Sequence variants of a nanobody against a GNAT family N-acetyltransferase

The target was a GNAT family N-acetyltransferase, or possibly one domain of it: MMEILQGNNKFYVGNEASPDAEITFQPSGDAIVIDHTYTDPKLRGQGIAKQLVERAVDYAREHNLKIVPLCPYARVVMERDPEMQSLIK

The starting binder was a 123-residue nanobody (VHH): EVQLVESGGGLVKPGGSLRLSCAASGFTVSDRYMAWFRQAPGKEREFVSAIYDEGKTVYADSVKGRFTISRDNAKNSLYLQMNSLRAEDTAVYYCAALLPGSYYFSYDGGAVWGQGTLVTVSS

Predicted complex (target, then binder):
């Protein structure tokens, strides 16, 4: 199981400066704006991209924040799950 | 084929105003998530503002009250009105849009980006 780590306005796998996968976001009032996701091709098919979105959603819930998913992948993941969809600002 | 082109950047004194434009081609701007980002020298790219879901808008805290995002569907363009400019607003400003119809095939979150327009706020 790959460990997802927390950085400054991001969650990532591997090295923080050159991650194998990451999701980044920016604070905006009562929300975070998810602006980027990346998954190294070697990690595809392992569900890491979805896990990163889920981790960002958990972060938002923990801090009573909404989410603006500007990243296409994050938007699709969140729109398909009613609980995550309720956090879209 | 799909392209965003920013314009309207320039040199302005503190307290001044600029209006940035972002012309889209190869897709329509209506009903798209579109955003402005900026990158100052030596810093990471930073979110500025977005327009999404039925025209809802969101702003970074640092620009709220001073900047206004809008879009003109007839001109297929996104705008950023920047008022009360400060030295810390100096950056290259980028327009971005989410791609329609490619959501499932883009694990890496492929937005369309422009090449940027420089805004310099200086005495």
């Amino acid at each position: 199981m790959m460990e997802i780590l927390q950085g400054n306005n991001k969650f990532y796998v591997g090295n923080e400066a050159s991650p194998d996968a990451e999701i980044t976001f920016q604070p905006s009032g009562d929300a975070i704006v998810i602006d980027h996701t990346y998954t190294d091709p070697k990690l595809r098919g392992q569900g890491i991209a979805k896990q990163l979105v889920e981790r960002a959603v958990d972060y938002a819930r923990e801090h009573n924040l909404k989410i603006v998913p500007l990243c296409p992948y994050a938007r699709v993941v969140m729109e398909r799950d009613p609980e995550m969809q309720s956090l879209i600002k | 084929e799909v392209q965003l082109v920013e314009s309207g950047g320039g040199l302005v004194k503190p307290g001044g105003s600029l209006r940035l434009s972002c012309a889209a081609s190869g897709f329509t701007v209506s009903d798209r998530y579109m955003a402005w980002f900026r990158q100052a020298p030596g810093k990471e790219r930073e979110f500025v503002s977005a327009i999404y879901d039925e025209g809802k808008t969101v702003y970074a805290d640092s620009v709220k009250g001073r900047f206004t995002i809008s879009r003109d569907n007839a001109k297929n363009s996104l705008y950023l009105q920047m008022n009360s400019l400060r030295a810390e607003d100096t950056a290259v400003y980028y327009c971005a849009a989410l791609l329609p119809g490619s959501y499932y095939f883009s694990y890496d979150g492929g937005a369309v980006w422009g090449q940027g327009t420089l805004v310099t706020v200086s005495s």

The site on the target included a strand carrying Asp35, His36, Thr37, Tyr38 and Thr39. It also took in a mostly nonpolar stretch running from Val68 and Pro69, through loop residues Leu70 and Cys71, into a helix bearing Pro72, Tyr73 and Arg75. Both chains are numbered sequentially, not by an antibody scheme. All structures and effects described here were computed, and none was measured experimentally.

1. The mutation p.Leu98Met, in the binder's CDR3, was predicted to have essentially no effect on binding. It exchanged a branched hydrophobic side chain for a more flexible one of similar size. Neither the starting binder nor this variant could be placed reliably on the target, so there were no contacts to compare. The starting binder remained the parent sequence.

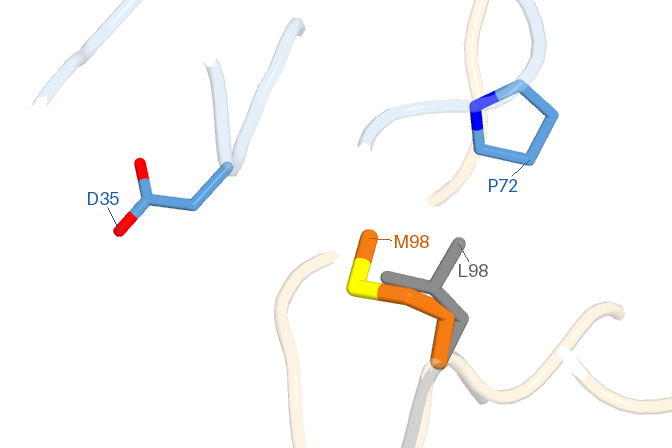
Binder mutation p.Leu98Met is overlaid near target Asp35 and Pro72, with the old side chain in gray, the new one in orange and target residues in blue. Throughout, dashed lines are the polar contacts of just the one model drawn; the text follows the consensus of the predictions, so the two can differ.

2. For p.Tyr52Asp + p.Leu98Asp + p.Tyr107Trp + p.Asp108Tyr, predicted affinity was lower than that of the parent sequence. This design put carboxylates in place of a CDR2 aromatic and a CDR3 leucine, and enlarged two other CDR3 residues. Losing nonpolar surface may have hurt, but with no dependable binding geometry no single mutation could be blamed. All four were dropped.

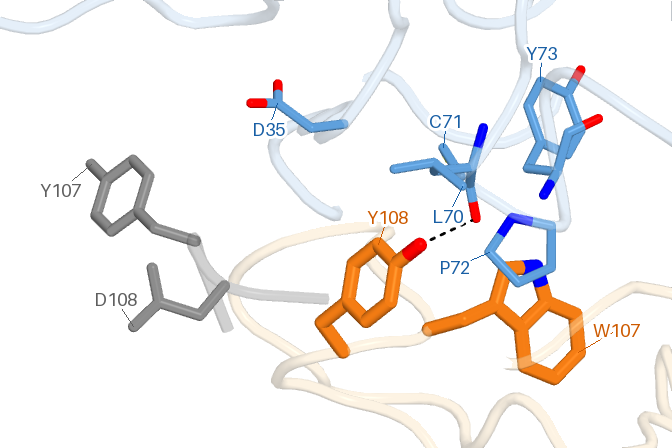
Binder mutations p.Tyr107Trp + p.Asp108Tyr are overlaid near target Asp35, Leu70, Cys71, Pro72 and Tyr73.

3. When p.Tyr33Glu was put into CDR1, computed affinity for the target fell. Glutamate brings a negative charge and lacks the broad ring of tyrosine, so the position may prefer a less polar side chain. The complex was still too uncertain to check that against contacts, and the mutation was not kept.

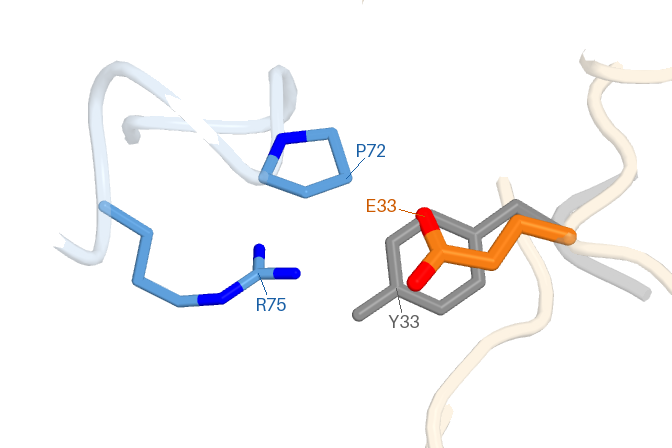
Binder mutation p.Tyr33Glu is overlaid beside target Pro72 and Arg75.

4. The CDR2 mutant p.Ala50Tyr was classified as affinity-reducing in the prediction. A large ring can crowd its neighbours when it replaces a methyl group, although no trustworthy model of the complex was available to show this. The binder kept Ala50.

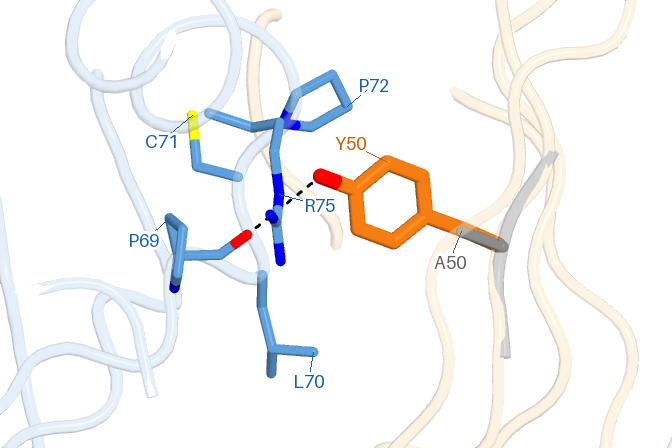
Binder mutation p.Ala50Tyr is overlaid near target Pro69, Leu70, Cys71, Pro72 and Arg75.

5. When introduced into CDR2, p.Val58Trp was expected to impair binding. Both residues are hydrophobic, so the size or shape of the indole was a plausible cause. Again the binder had no settled position from which to read contacts, and the parent sequence was unchanged.

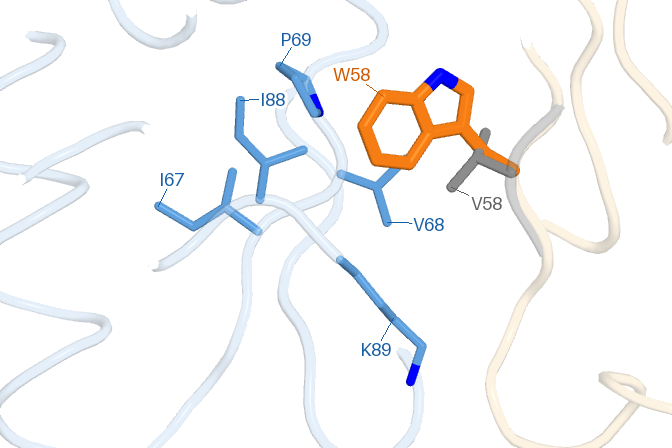
Binder mutation p.Val58Trp is overlaid near target Ile67, Val68, Pro69, Ile88 and Lys89.

6. The pair p.Tyr33Met + p.Ser106Gly improved predicted binding, and the binder now adopted a well-defined position on the target. Met33 in CDR1 rested against target Leu70, a reasonable match of two nonpolar side chains. Gly106 in CDR3 made no consistent contact, but glycine allows backbone angles that serine disfavors and might have helped the loop settle. This design could not separate the two effects, and both mutations entered the parent sequence.

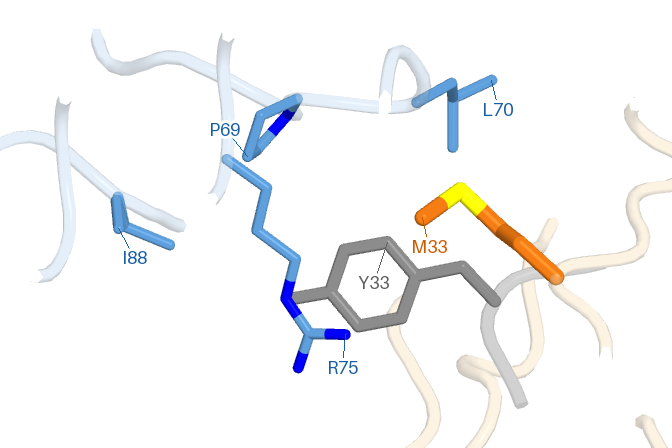
Binder mutation p.Tyr33Met is shown with target Pro69, Leu70, Arg75 and Ile88.

7. The p.Tyr52Ala variant's modelled affinity was far lower than that of the parent sequence. Tyr52 in CDR2 had lain against target Arg75, and once it was cut back to alanine the binder could no longer be placed with confidence. An aromatic ring suits the flat, charged end of arginine, so losing that pairing probably mattered. Removal of the same ring may also have contributed in design 2. Tyr52 stayed.

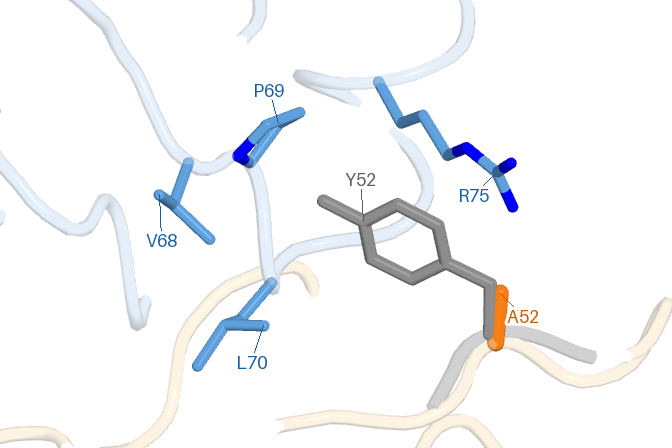
Binder mutation p.Tyr52Ala is overlaid near target Val68, Pro69, Leu70 and Arg75.

8. With p.Gly109Tyr in CDR3, predicted affinity rose. The glycine had made no lasting contact. Tyr109 formed a hydrogen bond involving backbone with target His36, paired main chain to main chain with Thr37, and packed against Cys71 and Pro72. It thus linked the target's strand to its nonpolar stretch, which likely explained the gain. Elsewhere, binder Phe47 traded its contact with target Leu70 for a backbone hydrogen bond with Ser28, while binder Tyr52 reached Leu70. Binder Lys56 also came close to target Arg75, a potentially repulsive pairing. The mutation was carried forward.

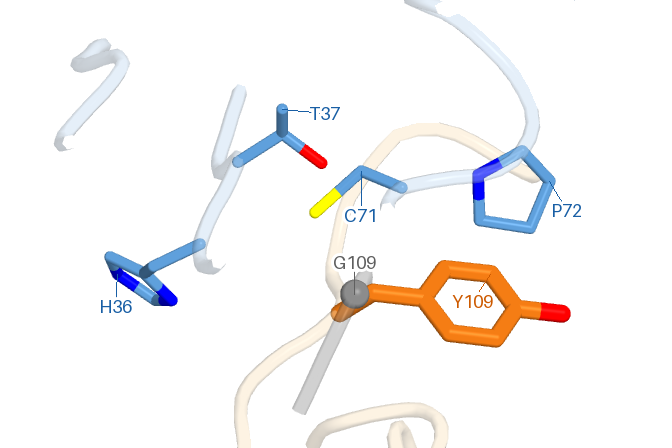
Binder mutation p.Gly109Tyr is shown with target His36, Thr37, Cys71 and Pro72.

9. The double mutant p.Tyr107Trp + p.Tyr109Asn was computed to be strongly affinity-reducing. Binder Tyr107 had made backbone hydrogen bonds with target Thr37 and Tyr38 and had touched Thr39, Ala49 and Tyr73, while binder Tyr109 held the same strand along with Cys71 and Pro72. The variant had no reliable binding geometry. Tryptophan may have been too bulky, or asparagine too small and polar to replace a ring, or both. Neither was retained.

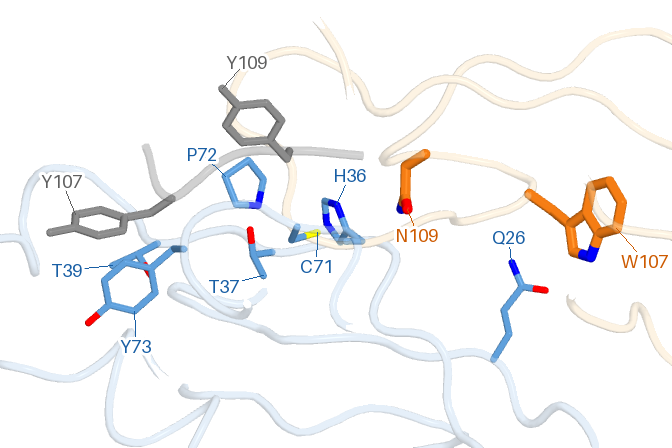
Binder mutations p.Tyr107Trp + p.Tyr109Asn are overlaid near target His36, Thr37, Thr39, Cys71, Pro72 and Tyr73.

10. Introduced alone, p.Tyr107Arg impaired modelled binding. The binder shifted on the target, and Arg107 engaged only target His36, through packing and a backbone hydrogen bond, in place of the tyrosine's broader contacts. Binder Val58 gained contact with target Val68, and binder Gly106 gained a backbone hydrogen bond with His36. However, binder Met33, Phe47 and Tyr52 lost their respective contacts with target Pro72, Ser28 and Leu70. The rearrangement apparently cost more than it returned, so the parent sequence kept Tyr107.

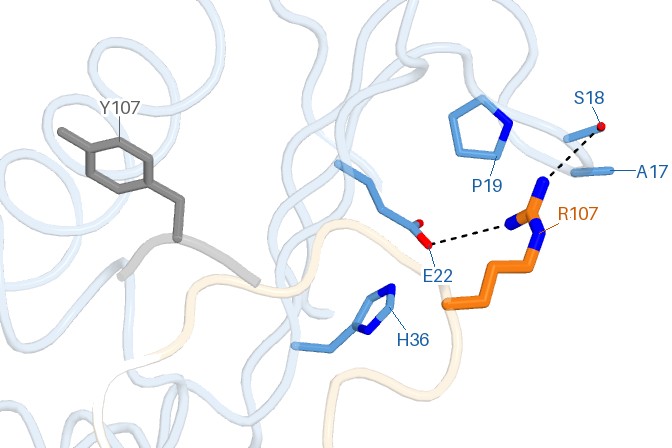
Binder mutation p.Tyr107Arg is overlaid near target Ala17, Ser18, Pro19, Glu22 and His36.

11. In the current parent sequence, p.Leu98Met improved predicted binding. Leu98 had touched target Asp35, Leu70 and Cys71, whereas Met98 touched only Asp35 and Leu70, so the contacts did not explain the gain. Perhaps the unbranched chain fitted with less strain. The same mutation had been neutral in design 1, which suggests that its value depended on an interface already being in place. It was kept.

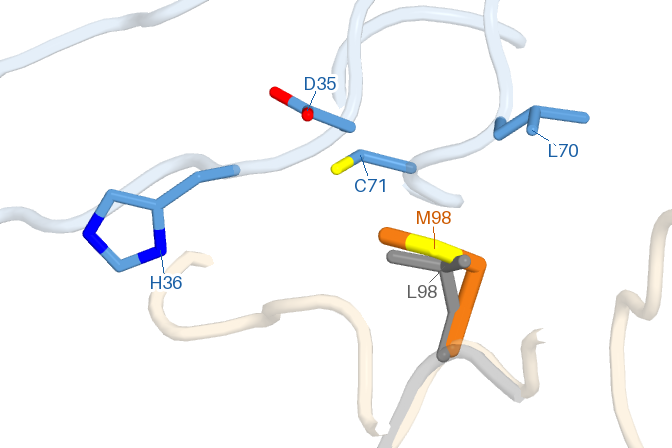
Binder mutation p.Leu98Met is shown with target Asp35, His36, Leu70 and Cys71.

12. The p.Met33Tyr variant's computed affinity was higher than that of the parent sequence. Tyrosine preserved the methionine's packing against target Leu70, Cys71, Pro72 and Arg75 and added a hydrogen bond to Arg75. A ring with a polar tip seems well suited to a nonpolar patch bordered by arginine. Since this restored the starting residue, it also hinted that the gain in design 6 had come from p.Ser106Gly, though that mutation was never tested alone. Tyr33 was carried forward.

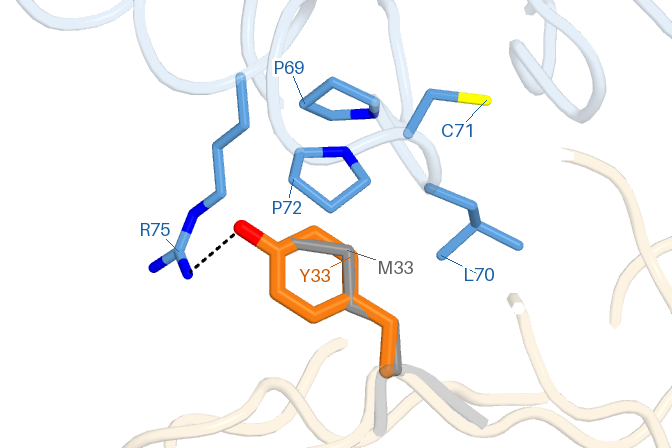
Binder mutation p.Met33Tyr is shown with target Pro69, Leu70, Cys71, Pro72 and Arg75.

13. When p.Ser102Gly was put into CDR3, predicted affinity held at about the same level. Neither serine nor glycine made a persistent contact with the target, so there was probably little to gain or lose. The parent sequence stayed as it was.

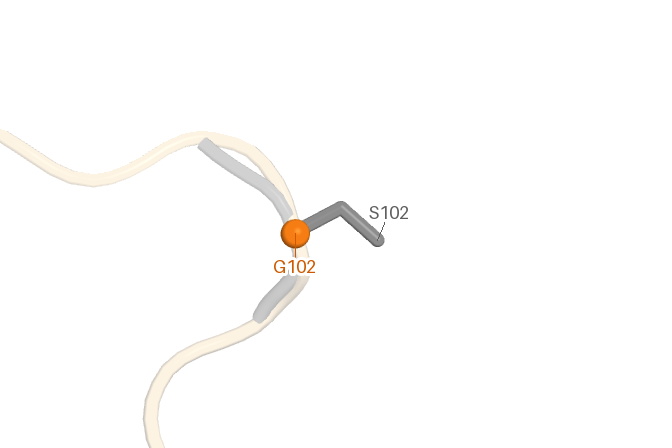
Binder mutation p.Ser102Gly is shown, with no target residue near enough to draw.

14. The mutant p.Ser102Gly + p.Tyr109Gly was classified by the prediction as strongly affinity-reducing. Binder Tyr109 had hydrogen-bonded with target His36 and Thr37 and covered Cys71 and Pro72, and the variant no longer had a well-defined placement. Because p.Ser102Gly alone had been neutral, loss of the tyrosine was the likely cause. Glycine can still form backbone hydrogen bonds, so the ring may have been holding the backbone in position. The design was discarded.

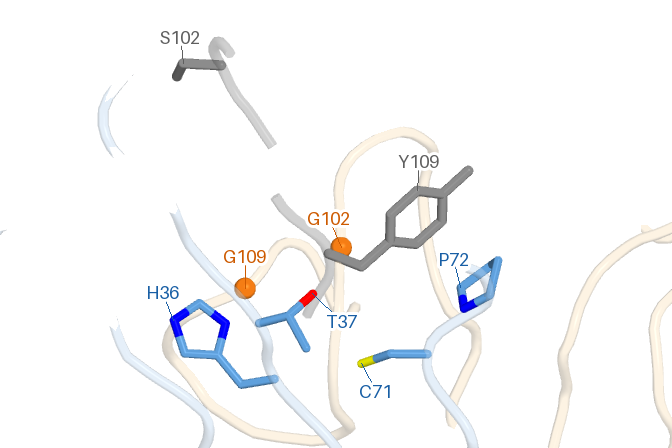
Binder mutations p.Ser102Gly + p.Tyr109Gly are overlaid with target His36, Thr37, Cys71 and Pro72.

15. When introduced together, p.Val29Phe + p.Ser102Gly + p.Tyr107Arg + p.Gly110Lys were predicted to improve binding. Binder positions 29 (CDR1) and 102 had no stable target contact before or after, and Lys110, like the glycine it replaced, only grazed target Asp35 and His36. Arg107 kept the tyrosine's packing against target Ala49 and Tyr73, with a backbone hydrogen bond to Thr37 replacing the one to Tyr38. Binder Tyr104 gained contacts with target Thr39 and Arg44, and binder Asp108 hydrogen-bonded to the Thr39 backbone. In exchange, binder Tyr33 lost target Cys71, binder Phe47 lost its bond with Ser28, and binder Asp53 lost a salt bridge with Arg75. Closer engagement of CDR3 may have outweighed those losses, but no single mutation could be credited, especially as arginine alone had hurt in the earlier background of design 10. All four entered the parent sequence.

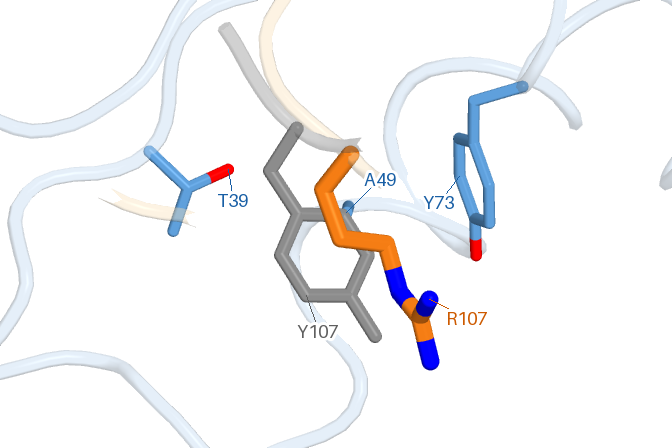
Binder mutation p.Tyr107Arg is shown with target Thr39, Ala49 and Tyr73.

16. The mutation p.Arg107Lys had no appreciable effect on modelled binding. Lysine reproduced the backbone hydrogen bond with target Thr37 and the packing against Ala49 and Tyr73. Both residues have a long aliphatic stem and a positive tip, so the guanidinium group itself seemed unnecessary. Arg107 was left in place.

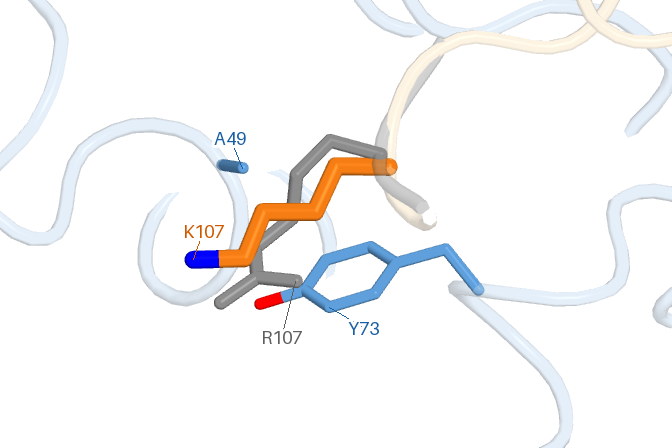
Binder mutation p.Arg107Lys is shown with target Ala49 and Tyr73.

Design 15 was the best overall, with a confidently modelled interface and far better predicted binding than the starting nanobody. Its net changes were p.Val29Phe + p.Leu98Met + p.Ser102Gly + p.Ser106Gly + p.Tyr107Arg + p.Gly109Tyr + p.Gly110Lys.

Its sequence was: EVQLVESGGGLVKPGGSLRLSCAASGFTFSDRYMAWFRQAPGKEREFVSAIYDEGKTVYADSVKGRFTISRDNAKNSLYLQMNSLRAEDTAVYYCAAMLPGGYYFGRDYKAVWGQGTLVTVSS

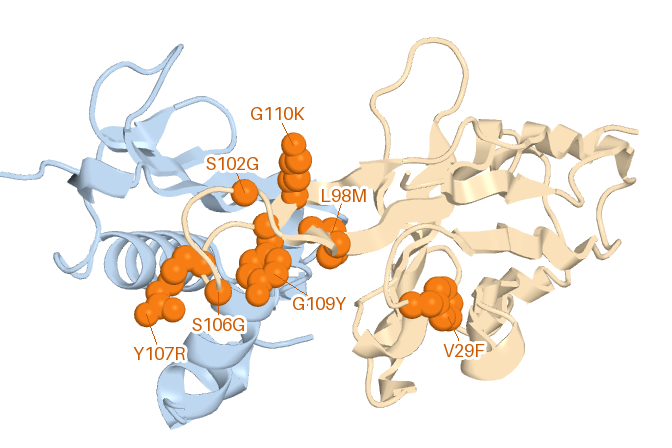
The whole final complex is shown with the target in pale blue, the binder in pale orange and side chains that differ from the start as orange spheres.

For this target, the predictions favor a binder that holds the strand around Thr37 with backbone hydrogen bonds while covering the surface from Leu70 to Arg75. Three binder tyrosines have the clearest support: Tyr109 spans both regions, Tyr33 combines nonpolar packing with a hydrogen bond to target Arg75, and Tyr52 lies against that same arginine. Methionine is preferred to leucine at binder position 98, beside target Asp35 and Leu70. Position 107 appears to need a side chain that reaches target Ala49 and Tyr73, with arginine and lysine about equal in the final background, and glycine at 106 may help shape the loop. Binder Phe37 and Phe47 in the framework and Tyr103 and Tyr104 in CDR3 add further packing, though none was varied.

The predictions argue most strongly against removing the rings at binder positions 52 and 109. They also disfavor glutamate at 33, tyrosine at 50 and tryptophan at 58, although those results came without a reliable structure. Mutations at 98 and 107 fared differently as the surrounding sequence changed, so they are best judged in the binder that will carry them.